The target is a NUDIX family hydrolase from Halobacteria: MSTPREAPAPHDLAAGVVVLRENSVLAVYEKDRWGLPKGGSEPGEFFFETAAREAAEETGVEVEIQSLAFTSEIRAPDHRIYLQRFYHATPVADDPTPSPSDPDDEIEAAKFLPLTALGSTLTYRPRVEPLRDWLRDRKPRHYTYDLTREPSDVEK

The starting design is an 84-residue minibinder: MREATEEELERLLEEIERYLELAIESPDDLEYVVQMMDMFSRDEDGSYAKSEDGKEYRLTEEQAEIIEEKLMELGEELNERKRQ

The site centres on a target loop running from Leu115 to Thr123, flanked by Pro114, by Glu22, Asn23 and Ser24, and by a helix bearing Arg132, Leu135 and Arg136. The binder meets it with its second and third helices and a short strand. All structures and binding effects here are computed predictions, not laboratory measurements. Each variant is made from, and compared with, the best design so far, called the template.

## Ser41 to Glu

Ser41, on the binder's strand, hydrogen-bonds to the target's Arg132. With Glu in its place, predicted binding is essentially unchanged, and the template stays. Glu41 packs on Arg132 and forms a salt bridge, which may be worth no more than the hydrogen bond it replaces.

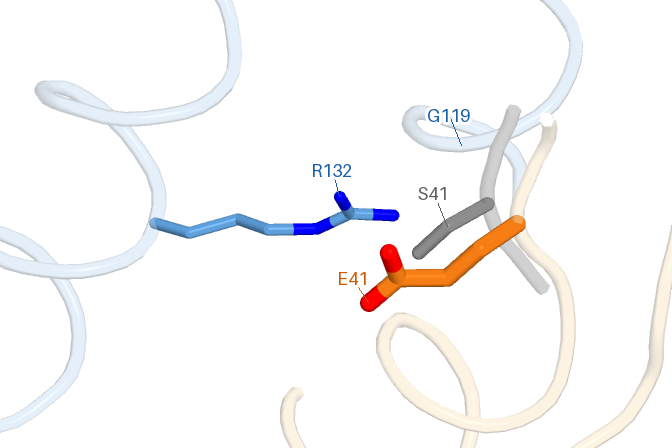
Ser41 to Glu beside target Gly119 and Arg132, with the old side chain gray, the new one orange and target residues blue. These views use one predicted model apiece and draw its polar contacts as dashes; the description keeps to bonds found in a majority of the models.

## Arg11 to Lys

Arg11, in the binder's first helix, has no lasting contact with the target. The swap makes no appreciable difference to predicted binding and is not kept. Lys11 also stays clear of the target and preserves the charge.

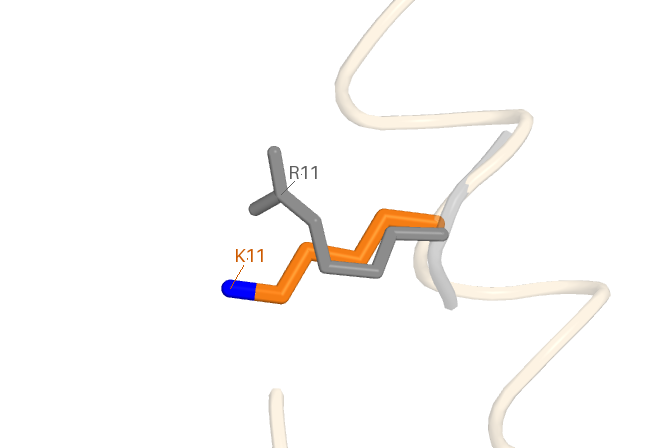
Arg11 to Lys, with no target residue close enough to draw.

## Phe40 to Leu and Glu68 to His

The binder's Phe40, on the strand, lies against target Gly119 and Ser120 and makes a backbone hydrogen bond to Arg132. Glu68, in the third helix, rests on Ser120. The pair is predicted to boost binding, and this variant becomes the template.

Leu40 retains only the Ser120 contact, and binder Arg42 loses a hydrogen bond to that serine's backbone. His68, however, both packs on Ser120 and hydrogen-bonds to it. That pairing may outweigh the losses, though neither swap can be credited alone.

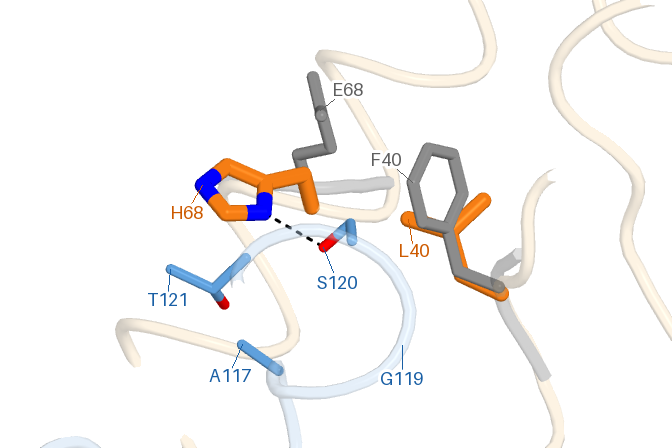
Phe40 to Leu and Glu68 to His, with target Ala117, Gly119, Ser120 and Thr121.

## Met37 to Tyr and Leu71 to Tyr

Met37, in the binder's second helix, nestles among target Leu118, Arg132 and Leu135. Leu71, in the third, packs on Thr116 and Ala117 and has a backbone hydrogen bond to Thr116. The variant is a far poorer predicted binder and is discarded. No reliable pose emerges; rigid aromatic rings may be too bulky for one or both positions.

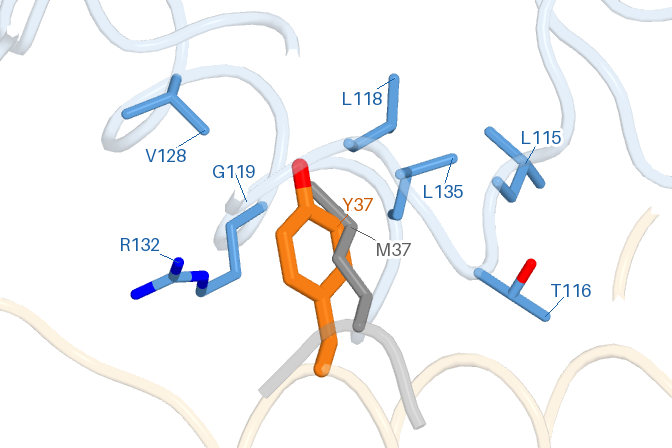
Met37 to Tyr, with target residues including Leu118, Arg132 and Leu135.

## Ser41 to Glu in the new template

The binder's Ser41 now only grazes target Gly119 and Arg132. This time Glu is predicted to diminish binding, so Ser stays. Glu41 is just as loosely engaged and forms no salt bridge. The contacts do not explain the decline, but the same swap can evidently fare differently once its neighbours change.

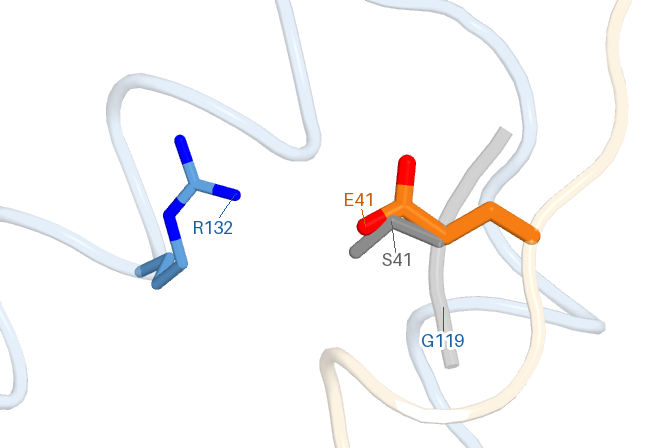
Ser41 to Glu, with target Gly119 and Arg132.

## Arg42 to Asp and Glu44 to Ile

Arg42, on the binder's strand, packs on target Thr123, while Glu44, in the following loop, has no regular partner. Together the swaps are predicted to destabilize the complex severely, and neither is kept. The binder cannot be placed with confidence. Asp is short, charged and a poor strand former, so it may suit position 42 badly, but Ile44 could also contribute.

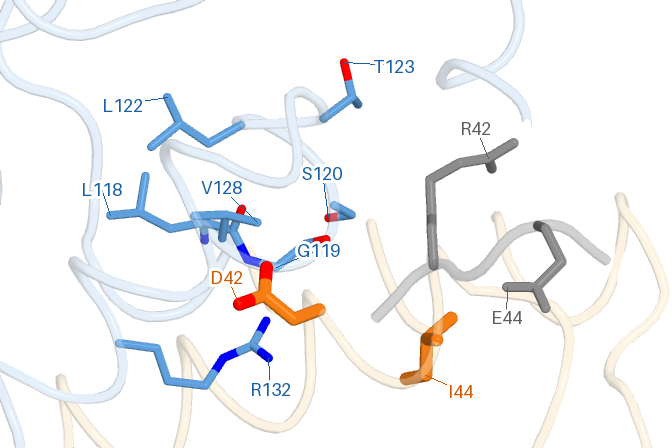
Arg42 to Asp and Glu44 to Ile, overlaid on the template's pose, with target residues including Gly119, Ser120 and Thr123.

## Glu44 to Trp and His68 to Leu

The binder's Glu44 has no settled contact, whereas His68 packs on and hydrogen-bonds to target Ser120. Predicted binding falls sharply, and the template stands. There is no trustworthy pose to inspect. Leu cannot supply the histidine's side-chain hydrogen bond, a plausible cost that cannot be separated from the effect of the bulky Trp44.

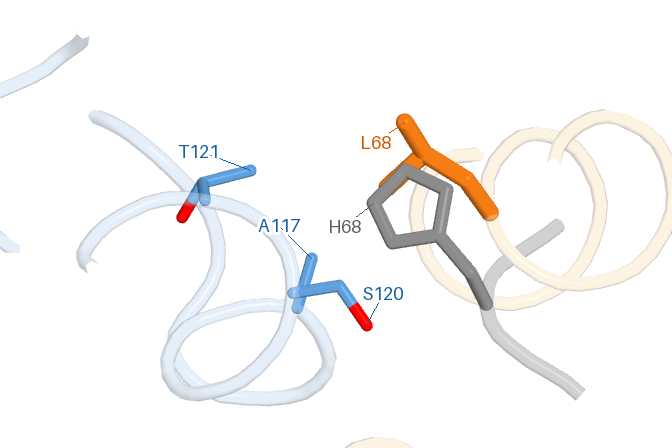
His68 to Leu, with target Ala117, Ser120 and Thr121.

## Leu71 to Phe

The binder's Leu71 sits against target Thr116 and Ala117. With Phe, the modelled interface deteriorates, so Leu remains. Phe71 keeps the packing and the backbone hydrogen bond to Thr116, but binder Leu78, two turns along the helix, leaves target Asn23. The larger ring may nudge the helix out of position.

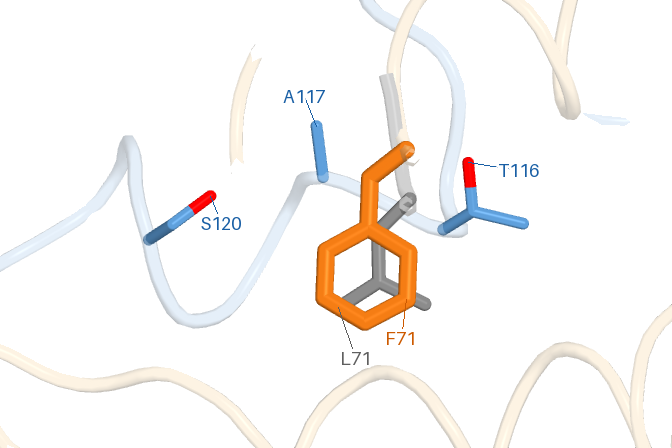
Leu71 to Phe, with target Thr116, Ala117 and Ser120.

## Ser41 to Lys

The binder's Ser41 brushes target Gly119 and Arg132. The Lys variant is about as good a predicted binder as the template and does not replace it. Lys41 packs on Arg132 but brings positive charges together, and the two effects may cancel.

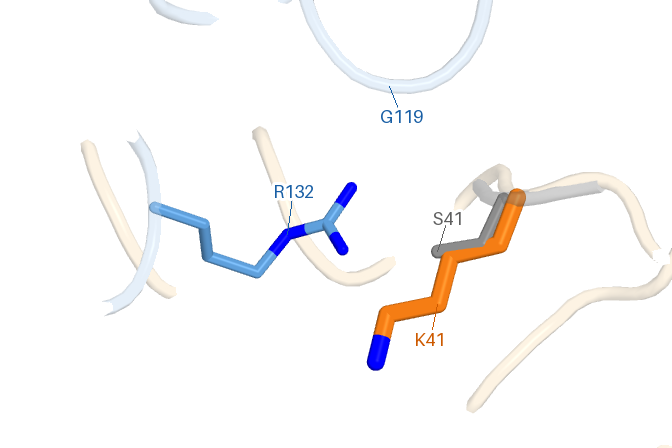
Ser41 to Lys, with target Gly119 and Arg132.

## Arg42 to Asp and Leu71 to Ile

In the binder, Arg42 leans on target Thr123, and Leu71 on Thr116 and Ala117. These swaps are predicted to diminish binding greatly and are dropped. No dependable pose is found, as with the earlier Asp42 variant, which casts suspicion on Asp. Yet Ile branches close to the backbone and may also fit the helix less well than Leu.

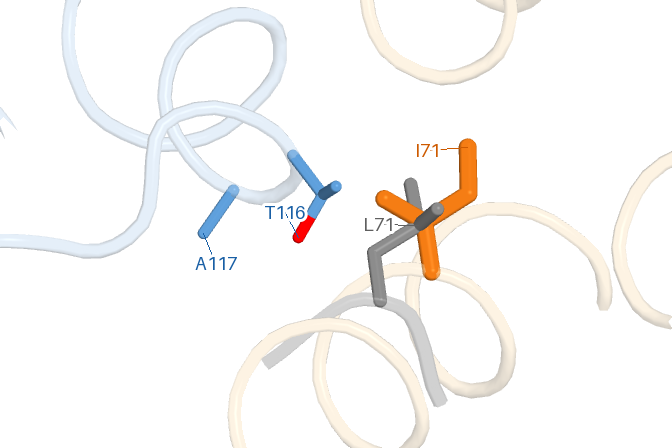
Leu71 to Ile, with target Thr116 and Ala117.

## Arg42 to Val

Here the binder's Arg42, which packs on target Thr123, changes alone. Val is predicted to stabilize the complex and enters the template. It keeps the Thr123 contact, so the contact list offers no clear explanation. Its compact, nonpolar side chain favors strand geometry and may hold this segment in shape better than Arg or Asp.

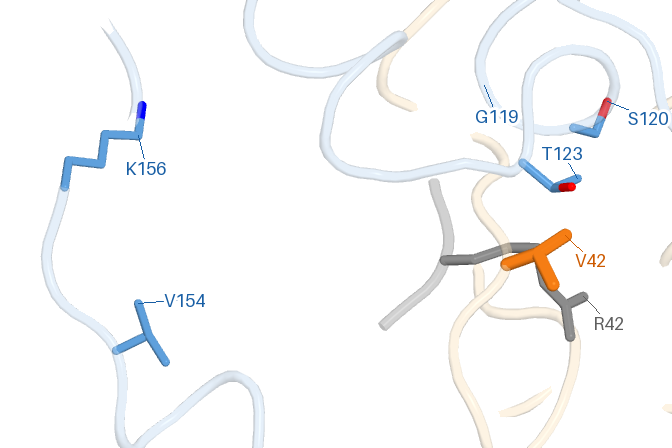
Arg42 to Val, with target residues including Gly119, Ser120 and Thr123.

## Glu44 to Met

In the current template, the binder's loop residue Glu44 touches target Pro151. With Met, the modelled interface improves, and the swap is carried forward.

Met44 itself has no persistent target contact. Instead, binder Val42 gains a backbone-to-backbone hydrogen bond with target Gly119 and packs on Ser120, while binder Asp29 hydrogen-bonds to target Asn23. The benefit appears indirect: removing a negative charge near the target's Glu150 may let the strand settle.

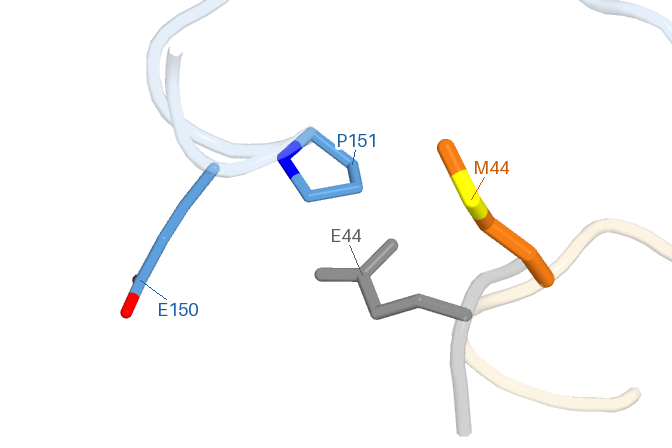
Glu44 to Met, with target Glu150 and Pro151.

## Met44 to Glu and Glu65 to Asp

Neither the binder's Met44 nor Glu65, in its third helix, holds on to the target. Changing both gives a much poorer predicted binder, and the template is retained.

Glu44 returns to target Pro151, close to the like-charged Glu150, while Asp65 makes no steady contact. The hydrogen bonds from binder Val42 and Asp29 disappear, as does His68's packing on Ser120. Binder Leu40 gains a backbone bond to Ser120, and Val34 reaches Arg132. Charge repulsion is a likely factor, though Asp, a weak helix former, may add to the damage.

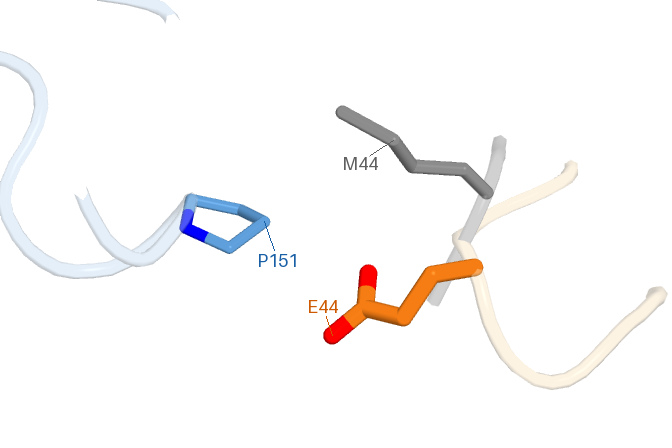
Met44 to Glu, with target Pro151.

## Glu25 to Lys

Glu25 lies in the binder's first helix, without a target partner. Reversing its charge is predicted to diminish binding, so Glu stays. Lys25 has no partner either. Binder Glu31 gains a salt bridge to target Arg136 while Asp29 loses its hydrogen bond to Asn23, suggesting an indirect shift of the second helix.

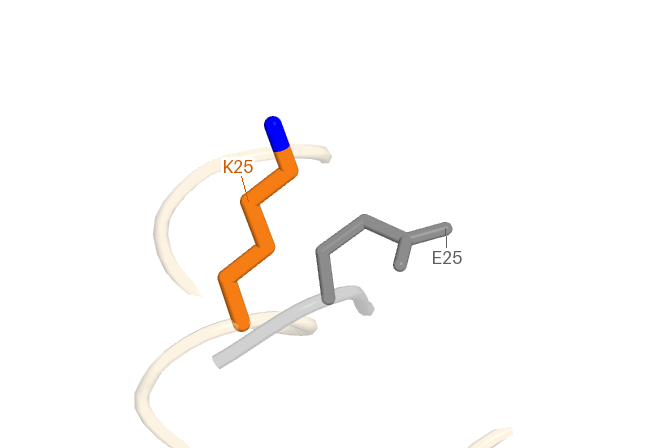
Glu25 to Lys, with no target residue within drawing range.

## His68 to Trp

The binder's His68 both hydrogen-bonds to and packs on target Ser120. Trp is predicted to destabilize the complex and is set aside. It bonds to target Thr121 instead, giving up Ser120. On the binder's strand, Val42's backbone bond to Gly119 gives way to one between Leu40 and Ser120. The larger ring probably alters how the binder sits on this loop.

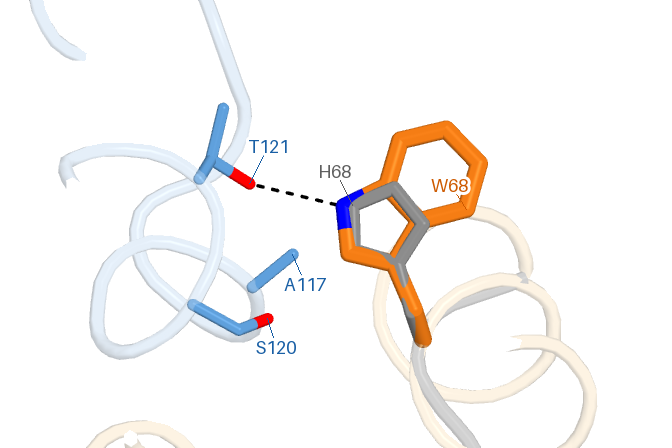
His68 to Trp, with target Ala117, Ser120 and Thr121.

## Val33 to Leu and His68 to Asn

Val33, in the binder's second helix, packs on target Leu115, and His68 engages Ser120. The modelled interface deteriorates markedly, and neither swap is adopted.

Asn68 reproduces the histidine's contacts, but Leu33 moves from Leu115 to target Asn23. Binder Asp29 loses its bond to Asn23, and Asn79 no longer packs on target Glu22. Crowding by Leu33 is a reasonable guess, although Asn68 is not tested alone.

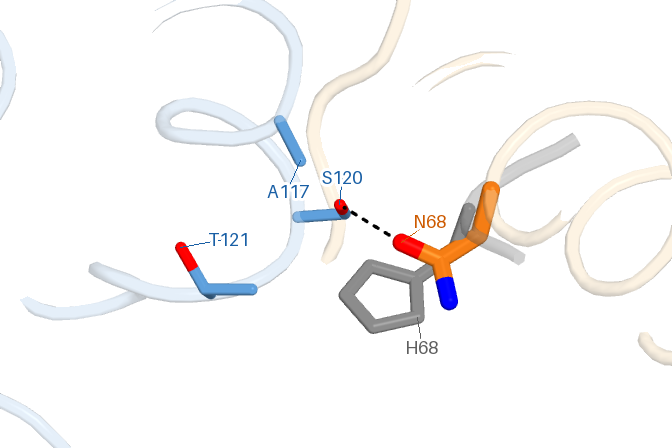
His68 to Asn, with target Ala117, Ser120 and Thr121.

## Asp45 to Leu and Asn79 to Thr

The binder's loop residue Asp45 skims target Ser152. Asn79, late in the third helix, packs on target Glu22 and Asn23 and hydrogen-bonds to Ser24 and the Asn23 backbone. The variant is a far poorer predicted binder and is not retained.

Leu45 finds no stable contact. Thr79 packs on Glu22 and bonds to its backbone but abandons Asn23 and Ser24, and binder Arg83 approaches the like-charged target Arg21. Losing the amide's hydrogen bonds seems the likelier cause, though the swaps are not separated.

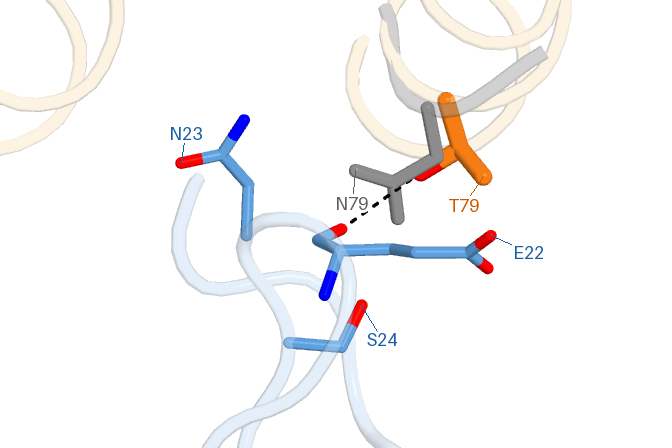
Asn79 to Thr, with target Glu22, Asn23 and Ser24.

## Glu76 to Ala

Glu76, in the binder's third helix, rests on target Pro114. Shortening it to Ala is predicted to diminish binding, and Glu remains. Ala76 loses that contact, and new packing between binder Met37 and target Thr116 does not compensate. The glutamate's carbon chain probably provides useful cover for the proline ring.

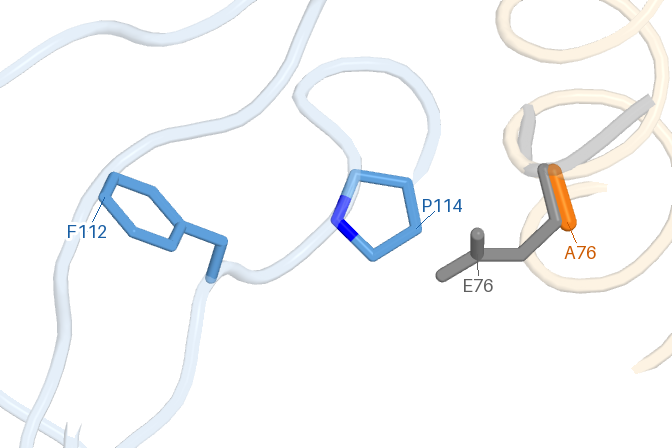
Glu76 to Ala, with target Phe112 and Pro114.

## Leu71 to Met

The binder's Leu71 packs on target Thr116 and Ala117. Met makes a poorer predicted binder, leaving the template unchanged. The packing and the backbone hydrogen bond to Thr116 survive, so the contacts do not account for the loss. Taken with the other swaps here, the result suggests that leucine's shape matters beyond its being nonpolar.

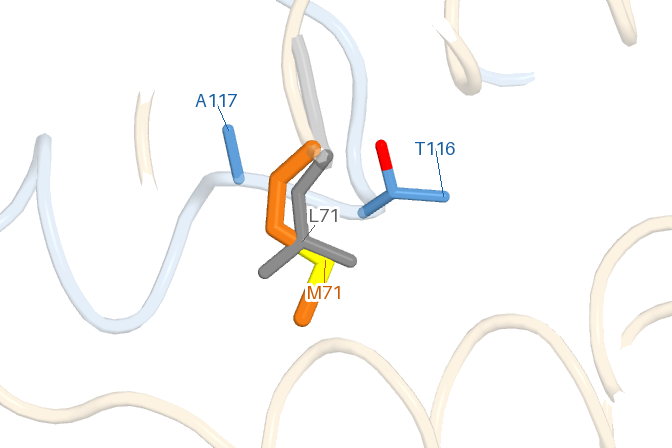
Leu71 to Met, with target Thr116 and Ala117.

## The resulting design

The best design overall carries Phe40 to Leu, Arg42 to Val, Glu44 to Met and Glu68 to His. It is a far better predicted binder than the starting design, and its interface is modelled with confidence.

Its sequence is: MREATEEELERLLEEIERYLELAIESPDDLEYVVQMMDMLSVDMDGSYAKSEDGKEYRLTEEQAEIIHEKLMELGEELNERKRQ

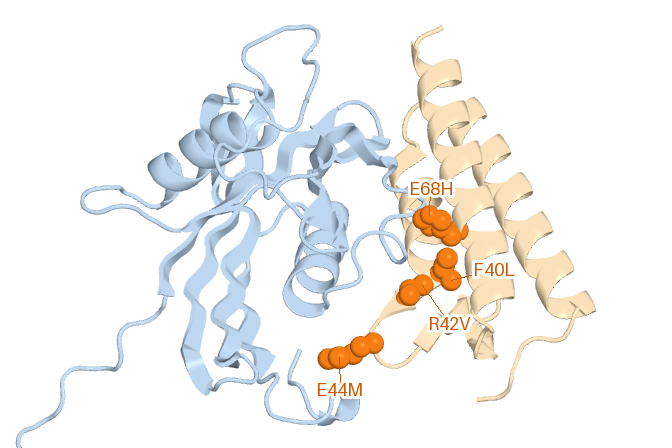
The final complex, with the target pale blue, the binder pale orange and side chains that differ from the start shown as orange spheres.

## What this target wants

The predictions favor closely fitted nonpolar side chains along the target's central loop and adjoining helix: binder Val33 on Leu115, Met37 among Leu118, Arg132 and Leu135, and Leu71 on Thr116 and Ala117. At target Ser120 they favor Leu40 together with His68, a modest ring that can hydrogen-bond. The strand does best with a compact Val42, whose backbone pairs with target Gly119, and an uncharged Met44 in the loop beyond.

At the edges, the favored design keeps a long side chain at position 76 over target Pro114 and the Asn79 amide against Asn23 and Ser24. Binder Asp29 hydrogen-bonds to target Asn23, while Asp38 and Arg83 form salt bridges with target Arg136 and Glu22, respectively; these residues are not varied, so their worth is inferred from the model.

The predictions argue against Phe or Met at binder position 71, Trp at 68, Ala at 76, Lys at 25 and Glu at 44, and they give no reward for a charge at 41. Tyr37, Asp42, Leu33 and Thr79 also warrant caution, although each appears only alongside another swap.